User: The target is an NRDE family protein from Gammaproteobacteria.

Target sequence: MCLILFAHQVNNQYPLVVAANRDEFHQRPTDASHYWLEHPQVLAGRDRQAGGSWMGVNRSGHFAAVTNSRDPEQTKAAERSRGELVLGYLQGDLSAQQYLDQLSLRAGAYAGFNLLLGDREDLWYVSNSGPSSEQSPRRLTPGIYGLSNASLDTPWPKVQRGKQVMAELLQHPLDHSALATAVDSRQLASKNQLDLQAMNTEMDQLLSAQFIVGDTYGTRATTTCWQTSAGKFHWKERSFDARGDLIEVVEKEV

Starting nanobody: DVQLVESGGGLVQPGGSLRLSCAASGFTFSDYLMGWFRQAPGKEREFIGAIWGGGSSAFYAVSVKGRFTISRDNSKNTLYLQMNSLRPEDTAVYYCAANSISEDDDPPNLYWGQGTLVTVSS

A model of the two together, with the target as the first chain:
Amino acid sequence: MCLILFAHQVNNQYPLVVAANRDEFHQRPTDASHYWLEHPQVLAGRDRQAGGSWMGVNRSGHFAAVTNSRDPEQTKAAERSRGELVLGYLQGDLSAQQYLDQLSLRAGAYAGFNLLLGDREDLWYVSNSGPSSEQSPRRLTPGIYGLSNASLDTPWPKVQRGKQVMAELLQHPLDHSALATAVDSRQLASKNQLDLQAMNTEMDQLLSAQFIVGDTYGTRATTTCWQTSAGKFHWKERSFDARGDLIEVVEKEV
Amino acid sequence: DVQLVESGGGLVQPGGSLRLSCAASGFTFSDYLMGWFRQAPGKEREFIGAIWGGGSSAFYAVSVKGRFTISRDNSKNTLYLQMNSLRPEDTAVYYCAANSISEDDDPPNLYWGQGTLVTVSS
Repeated sequence: MCLILFAHQVNNQYPLVVAANRDEFHQRPTDASHYWLEHPQVLAGRDRQAGGSWMGVNRSGHFAAVTNSRDPEQTKAAERSRGELVLGYLQGDLSAQQYLDQLSLRAGAYAGFNLLLGDREDLWYVSNSGPSSEQSPRRLTPGIYGLSNASLDTPWPKVQRGKQVMAELLQHPLDHSALATAVDSRQLASKNQLDLQAMNTEMDQLLSAQFIVGDTYGTRATTTCWQTSAGKFHWKERSFDARGDLIEVVEKEV
Repeated sequence: DVQLVESGGGLVQPGGSLRLSCAASGFTFSDYLMGWFRQAPGKEREFIGAIWGGGSSAFYAVSVKGRFTISRDNSKNTLYLQMNSLRPEDTAVYYCAANSISEDDDPPNLYWGQGTLVTVSS
């Protein structure tokens, strides 16, 4: 997962609203969102190479998503895949807080990550990157947030655009096509916009779009999702080819 | 052990052409966004362009668009820069760069070659 825009408790009718892009190599074997055979309550896409997922929901009203977090101080291969963090929460019966308590004992086994865990009332954020004082789990307050491959709300151009669009969309009835526009820009950031960011090179400009189109790598899926006050999810995932053209749609209510 | 080794630099007259090569080793070449940079004496490093892992899509700085062509041969692990219509202001040390976007090469890394000198002078 490379970009997640989300609103927590901003609109009382929709406690959680999400628009997200997964960027990945086109050749990496992936299943589009489905109910997992071995976990029939879980709706998520599947990374067939690592075996886990980047984002999903379950029939109990839980939400989880993970992004890679850039950590220039990481010097060794991680022991465990970050994709198991999402599935581990969604397949089990632990509360978000209980899951995060257990995760704190093993967080060092993963490469840098940002993790979102939600239930019907709360949304939690945790990262294993950055200063240890900032790695404690946070219960998020109501608001509009953006997350890419840095920390929560790092003001990258793609995050700033997505938050602005999300704020406008929340003033109207939700619609999957409209919500997808929060993450649909193919425009590259300017050099001036990148110079305001801490870890930028000019080659990062080519990866600065919300929606990436490259011949071997790009946006593989856009997922729009919201939770109703009754706890049900509305979920739509659009899969794309190497030209950025739509090839598959999965739409579910959970 | 990622290594990038540029070659093909030298002296060329204005209006001439030159082709640079960058031999890559120590990584899966097709997984990398590859690029060219240059640095003229007393100036900051300038981005020239980049090419995606498949080799079919390249991007260029305005200063070189239409004169320079980036290509790659994934079977030879080699990146190329074809420079045409060379001008004295193209005189610089030219650097090959690799930007990892592979999930397996985490954290993301930017790797540099040692550079090759191009001099455009009569």

Model: All structures and binding effects discussed here are computed rather than measured.

User: Numbering each chain sequentially, is the binder's N109Y mutant affinity-enhancing, affinity-reducing or neutral?

Model: Affinity-reducing, by prediction. N109, in CDR3, has no lasting contact with the target, and the tyrosine mutant cannot be placed reliably, so the contacts leave the loss unexplained.

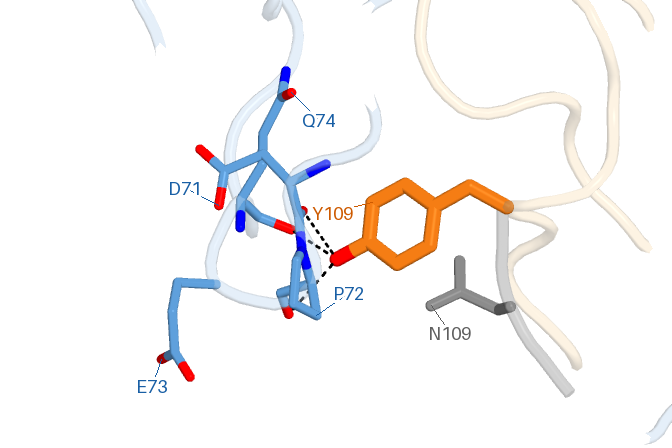
N109Y, with the old side chain gray, the new one orange, and target residues D71, P72, E73 and Q74 blue. These views use one predicted model apiece and draw its polar contacts as dashes; the text follows the consensus of the predictions, so the two can differ.

User: What would you expect from G53I?

Model: Expect weaker binding. G53, in CDR2, only grazes the target's D215 and T216, and the mutant's placement is uncertain. The backbone of binder residues 54 to 56 hydrogen-bonds to target D215, so isoleucine may disturb the shape of that turn.

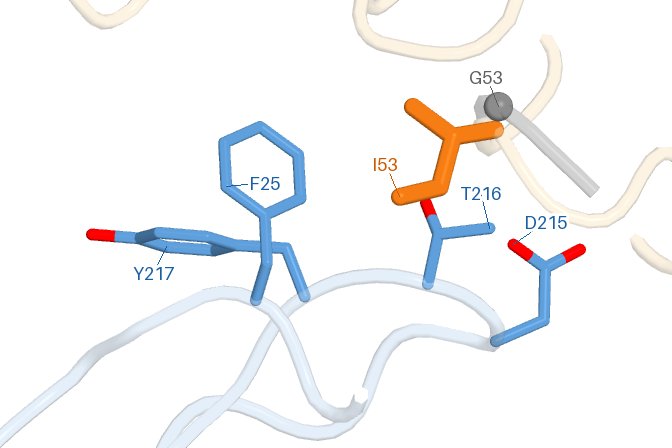
G53I laid onto the earlier pose, near target F25, D215, T216 and Y217.

User: Briefly: G53H and binding?

Model: Predicted to impair it. No dependable bound arrangement emerges. Histidine's ring may fit poorly where glycine skims the target's D215 loop.

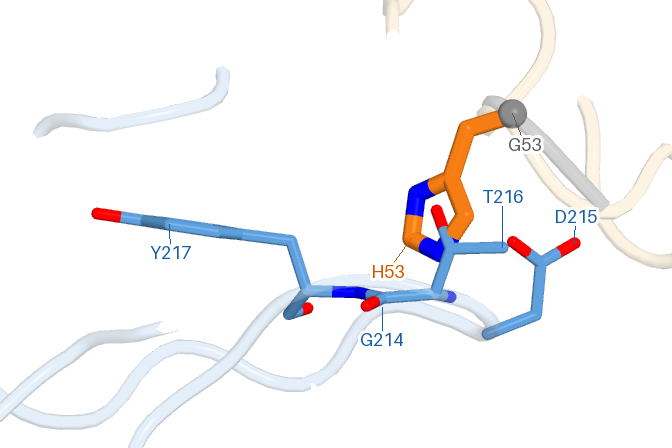
G53H overlaid on the earlier pose, with target G214 through Y217.

User: How would you classify D106W?

Model: As affinity-reducing in the predictions. D106, in CDR3, lightly touches the target's R82. Tryptophan adds bulk and removes a negative charge near that arginine, either of which might matter, but its own contacts are uncertain.

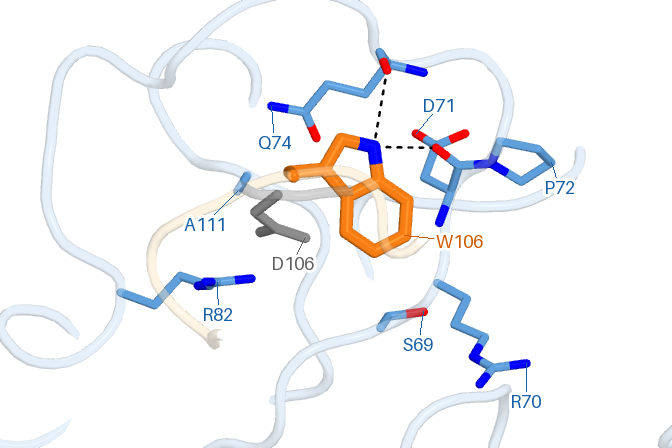
D106W among target residues including R70, P72, Q74 and R82.

User: What should happen with W52H?

Model: Weaker binding is expected. W52, in CDR2, rests against the target's L207, I212, G214 and Y217. The mutant has no trustworthy pose, but the smaller, more polar histidine probably covers this largely hydrophobic patch less well.

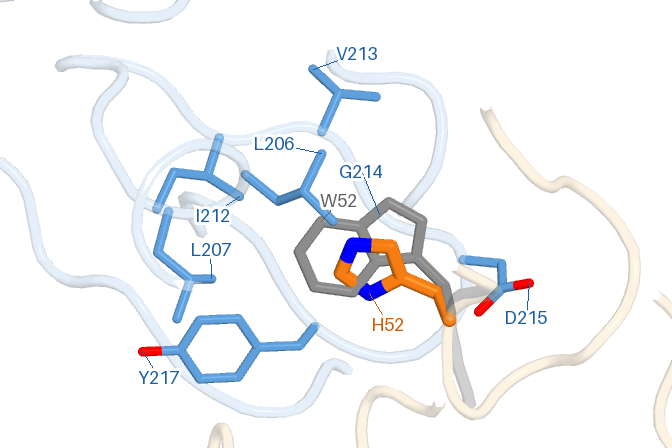
W52H on the earlier pose, facing target L207, I212, G214 and Y217.

User: And the effect of L33W?

Model: It impairs predicted binding. L33, in CDR1, sits against M203 and L206 on a target helix. Tryptophan may be too large for that space, though the model does not settle where it goes.

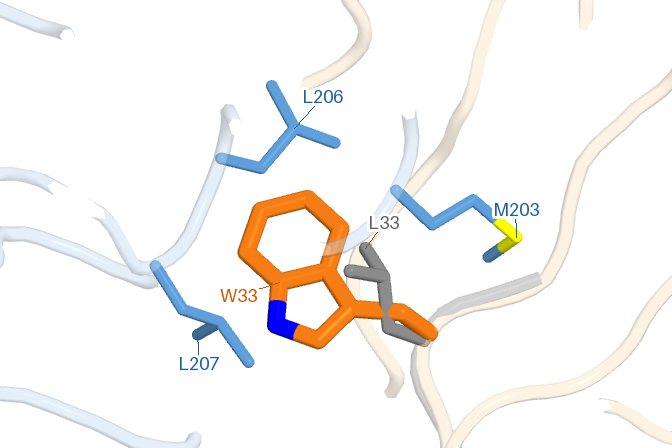
L33W superimposed on the earlier pose, with target M203, L206 and L207.

User: Is M34F enhancing, reducing or neutral?

Model: It reduces computed affinity. M34, in CDR1, only brushes target M203, and the mutant's position is unresolved. This residue usually points into a nanobody's core, so phenylalanine might disturb the support for the binding loops.

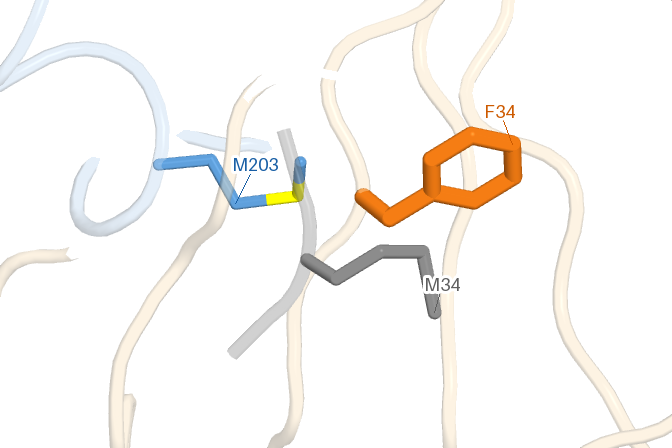
M34F shown with target M203.

User: What would you expect from G53N?

Model: Expect weaker binding. Glycine's light touch on target D215 and T216 again gives way to an uncertain complex. Hydrophobic, aromatic and small polar replacements have now all lost here, which suggests a problem of loop shape or space more than polarity.

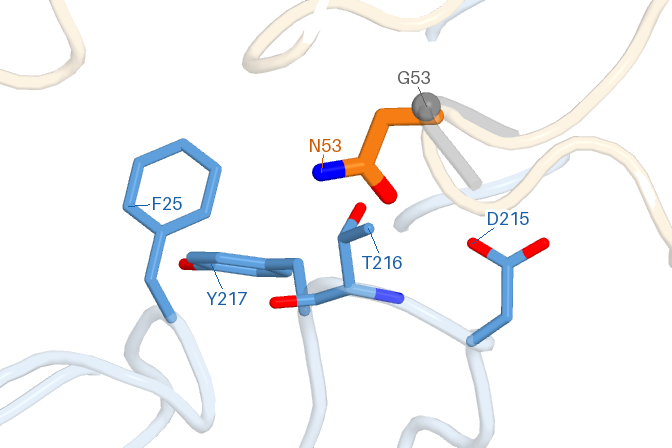
G53N laid onto the earlier pose, beside target F25, D215, T216 and Y217.

User: Briefly: I101L and binding?

Model: Predicted to improve it. I101, in CDR3, lies against the target's F25 and Y217. Leucine keeps both and also reaches L207, perhaps because it branches farther from the backbone. Meanwhile, binder W52 trades its contact with target Y217 for one with D215. This mutant becomes the best design so far.

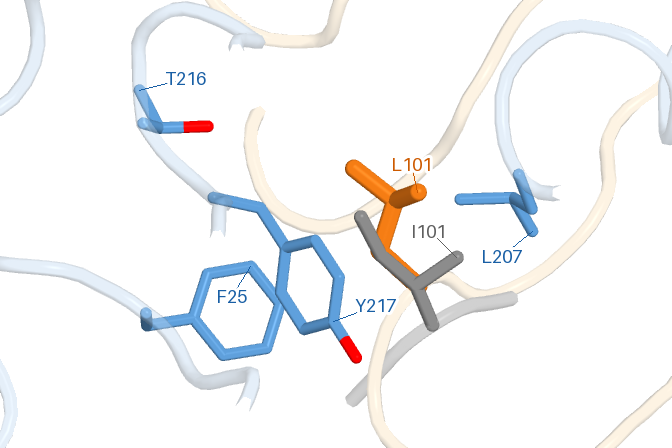
I101L with target F25, L207, T216 and Y217.

User: How would you classify N109Y on top of I101L?

Model: Strongly affinity-reducing, by prediction. N109 still has no stable partner on the target, and the mutant has no reliable placement, so the contacts do not account for this large drop.

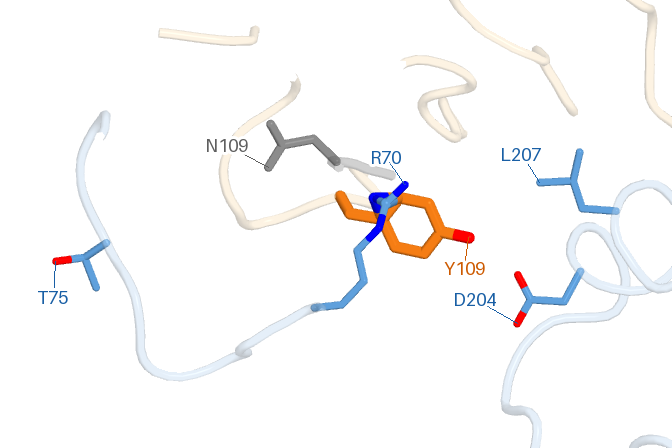
N109Y with target R70, T75, D204 and L207.

User: What if N99R is applied to the best design so far?

Model: Expect stronger binding. In this design N99, in CDR3, hydrogen-bonds to the target's D204. Arginine makes a salt bridge there instead and also lies against L207. Those gains apparently outweigh its closeness to the positive target residue R70 and the loss of binder A50's contact with target M203. N99R is carried forward.

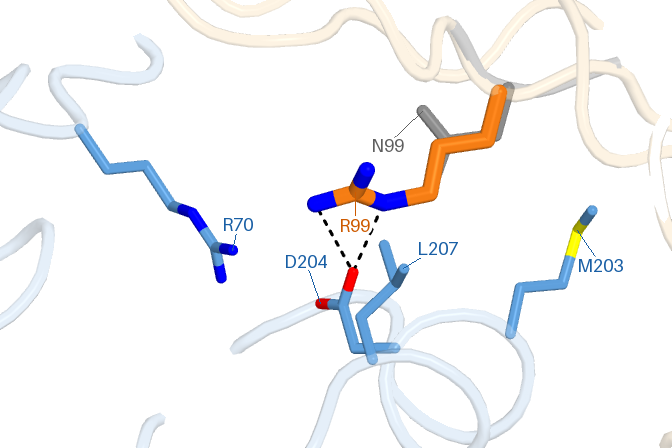
N99R with target R70, M203, D204 and L207.

User: In short, what does W52T do?

Model: It impairs modelled binding relative to I101L+N99R. Threonine gains a hydrogen bond to target D215 but gives up tryptophan's packing against L206, L207, I212 and G214. Binder F59 also loses touch with target Q205. As with W52H, broad nonpolar coverage seems worth more than a polar group.

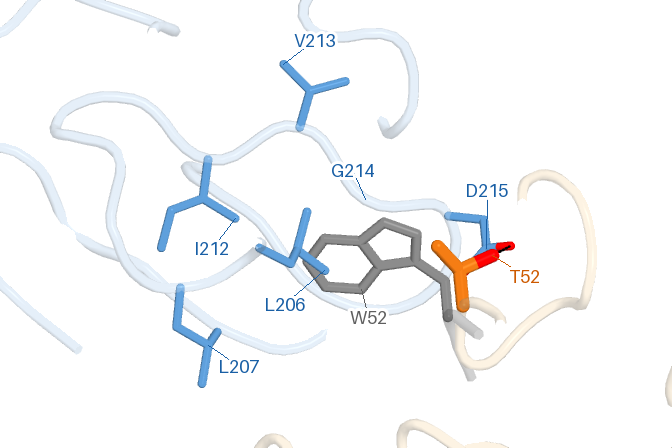
W52T with target L206, L207, I212, G214 and D215.

User: Which class does G53P fall into?

Model: Affinity-enhancing, by prediction. Where glycine grazes target D215 and T216, proline packs against F25. Binder D104 gains a hydrogen bond to target Q49, while binder L33 loses contact with target L206. Proline's compact ring may fix the turn in a useful shape that isoleucine, histidine and asparagine do not, although those replacements were made in the starting design. G53P is kept.

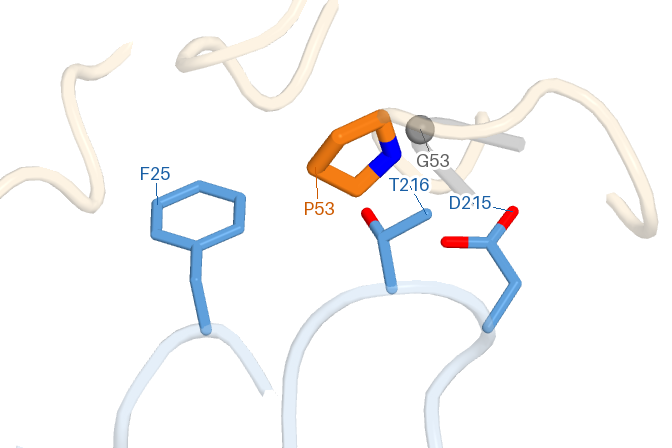
G53P with target F25, D215 and T216.

User: What would you expect from N109Y added to G53P+N99R+I101L?

Model: Expect much weaker binding. N109 now just brushes target P72, and the mutant again lacks a dependable pose. Losses in every background hint that tyrosine upsets the shape of CDR3, but the contacts cannot establish that.

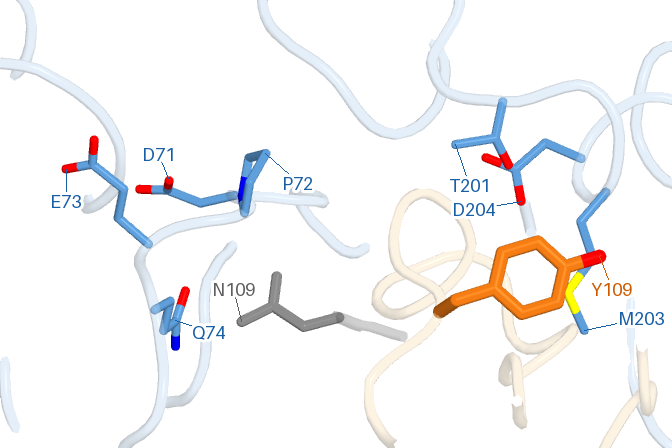
N109Y overlaid on the earlier pose, with target residues including P72, Q74, M203 and D204.

User: Briefly: L101M and binding?

Model: Predicted to impair it. Methionine meets the same target residues as leucine, F25, L207 and Y217, so the contacts offer no explanation. Its more flexible chain may cost more to hold in place. Leucine stays.

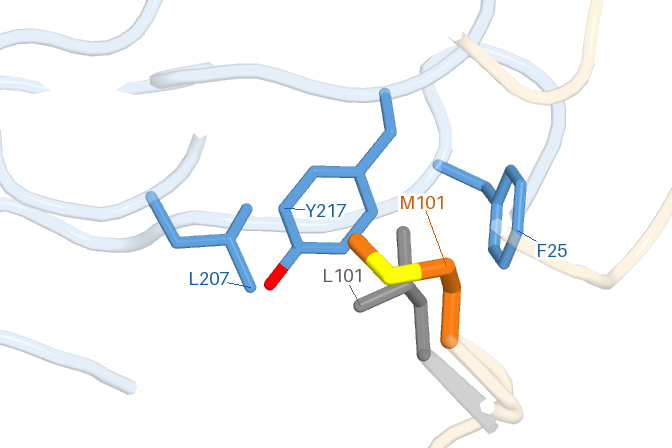
L101M with target F25, L207 and Y217.

User: How would you classify D31R?

Model: About neutral for predicted affinity. Both side chains at this CDR1 position lean on target F25, which may matter more than their charge. Arginine comes near the like-charged target R28, and binder E103 loses a hydrogen bond to target N68, with little apparent net effect. The replacement is not kept.

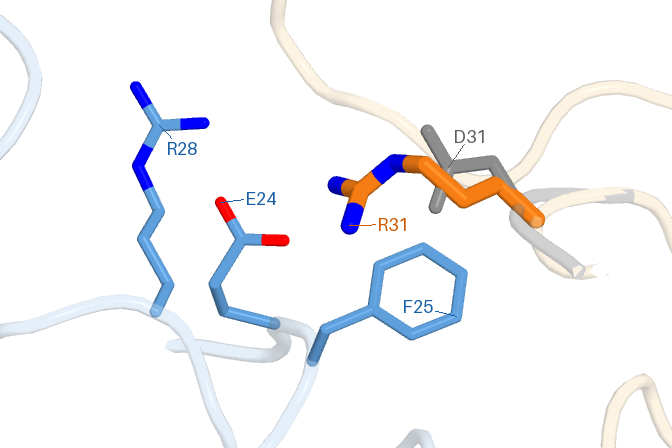
D31R with target E24, F25 and R28.

User: Which design is best overall?

Model: G53P+N99R+I101L, which is predicted to bind far better than the start and has a confidently modelled interface.

Final sequence: DVQLVESGGGLVQPGGSLRLSCAASGFTFSDYLMGWFRQAPGKEREFIGAIWPGGSSAFYAVSVKGRFTISRDNSKNTLYLQMNSLRPEDTAVYYCAARSLSEDDDPPNLYWGQGTLVTVSS

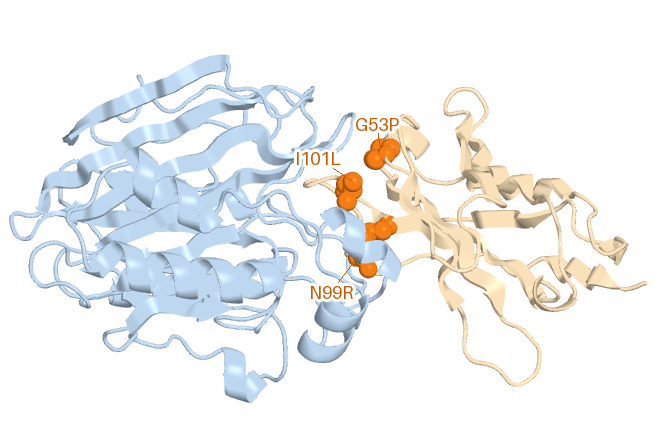
The whole final complex, with the target pale blue, the binder pale orange and side chains that differ from the start as orange spheres.

User: What does this target want from a binder?

Model: The predictions favor hydrophobic cover for the target helix bearing M203, L206 and L207, supplied by binder L33, F37, F47, W52, F59 and L110. Position 52 does best with tryptophan's broad ring. At 101, leucine is preferred to isoleucine or methionine and spans target F25, L207 and Y217. Proline at 53 also meets F25, as does position 31, which tolerates either aspartate or arginine.

Polar contacts surround this core. The predictions favor arginine at 99 opposite target D204, and the best design keeps the hydrogen bonds from G54, G55 and S56 to target D215. Its acidic E103 and D104 form salt bridges with target R82 and R28, respectively, though no replacement tests these pairs.

The predictions disfavor smaller polar residues at 52, isoleucine, histidine or asparagine at 53, and the bulky aromatic replacements L33W, M34F, D106W and especially N109Y.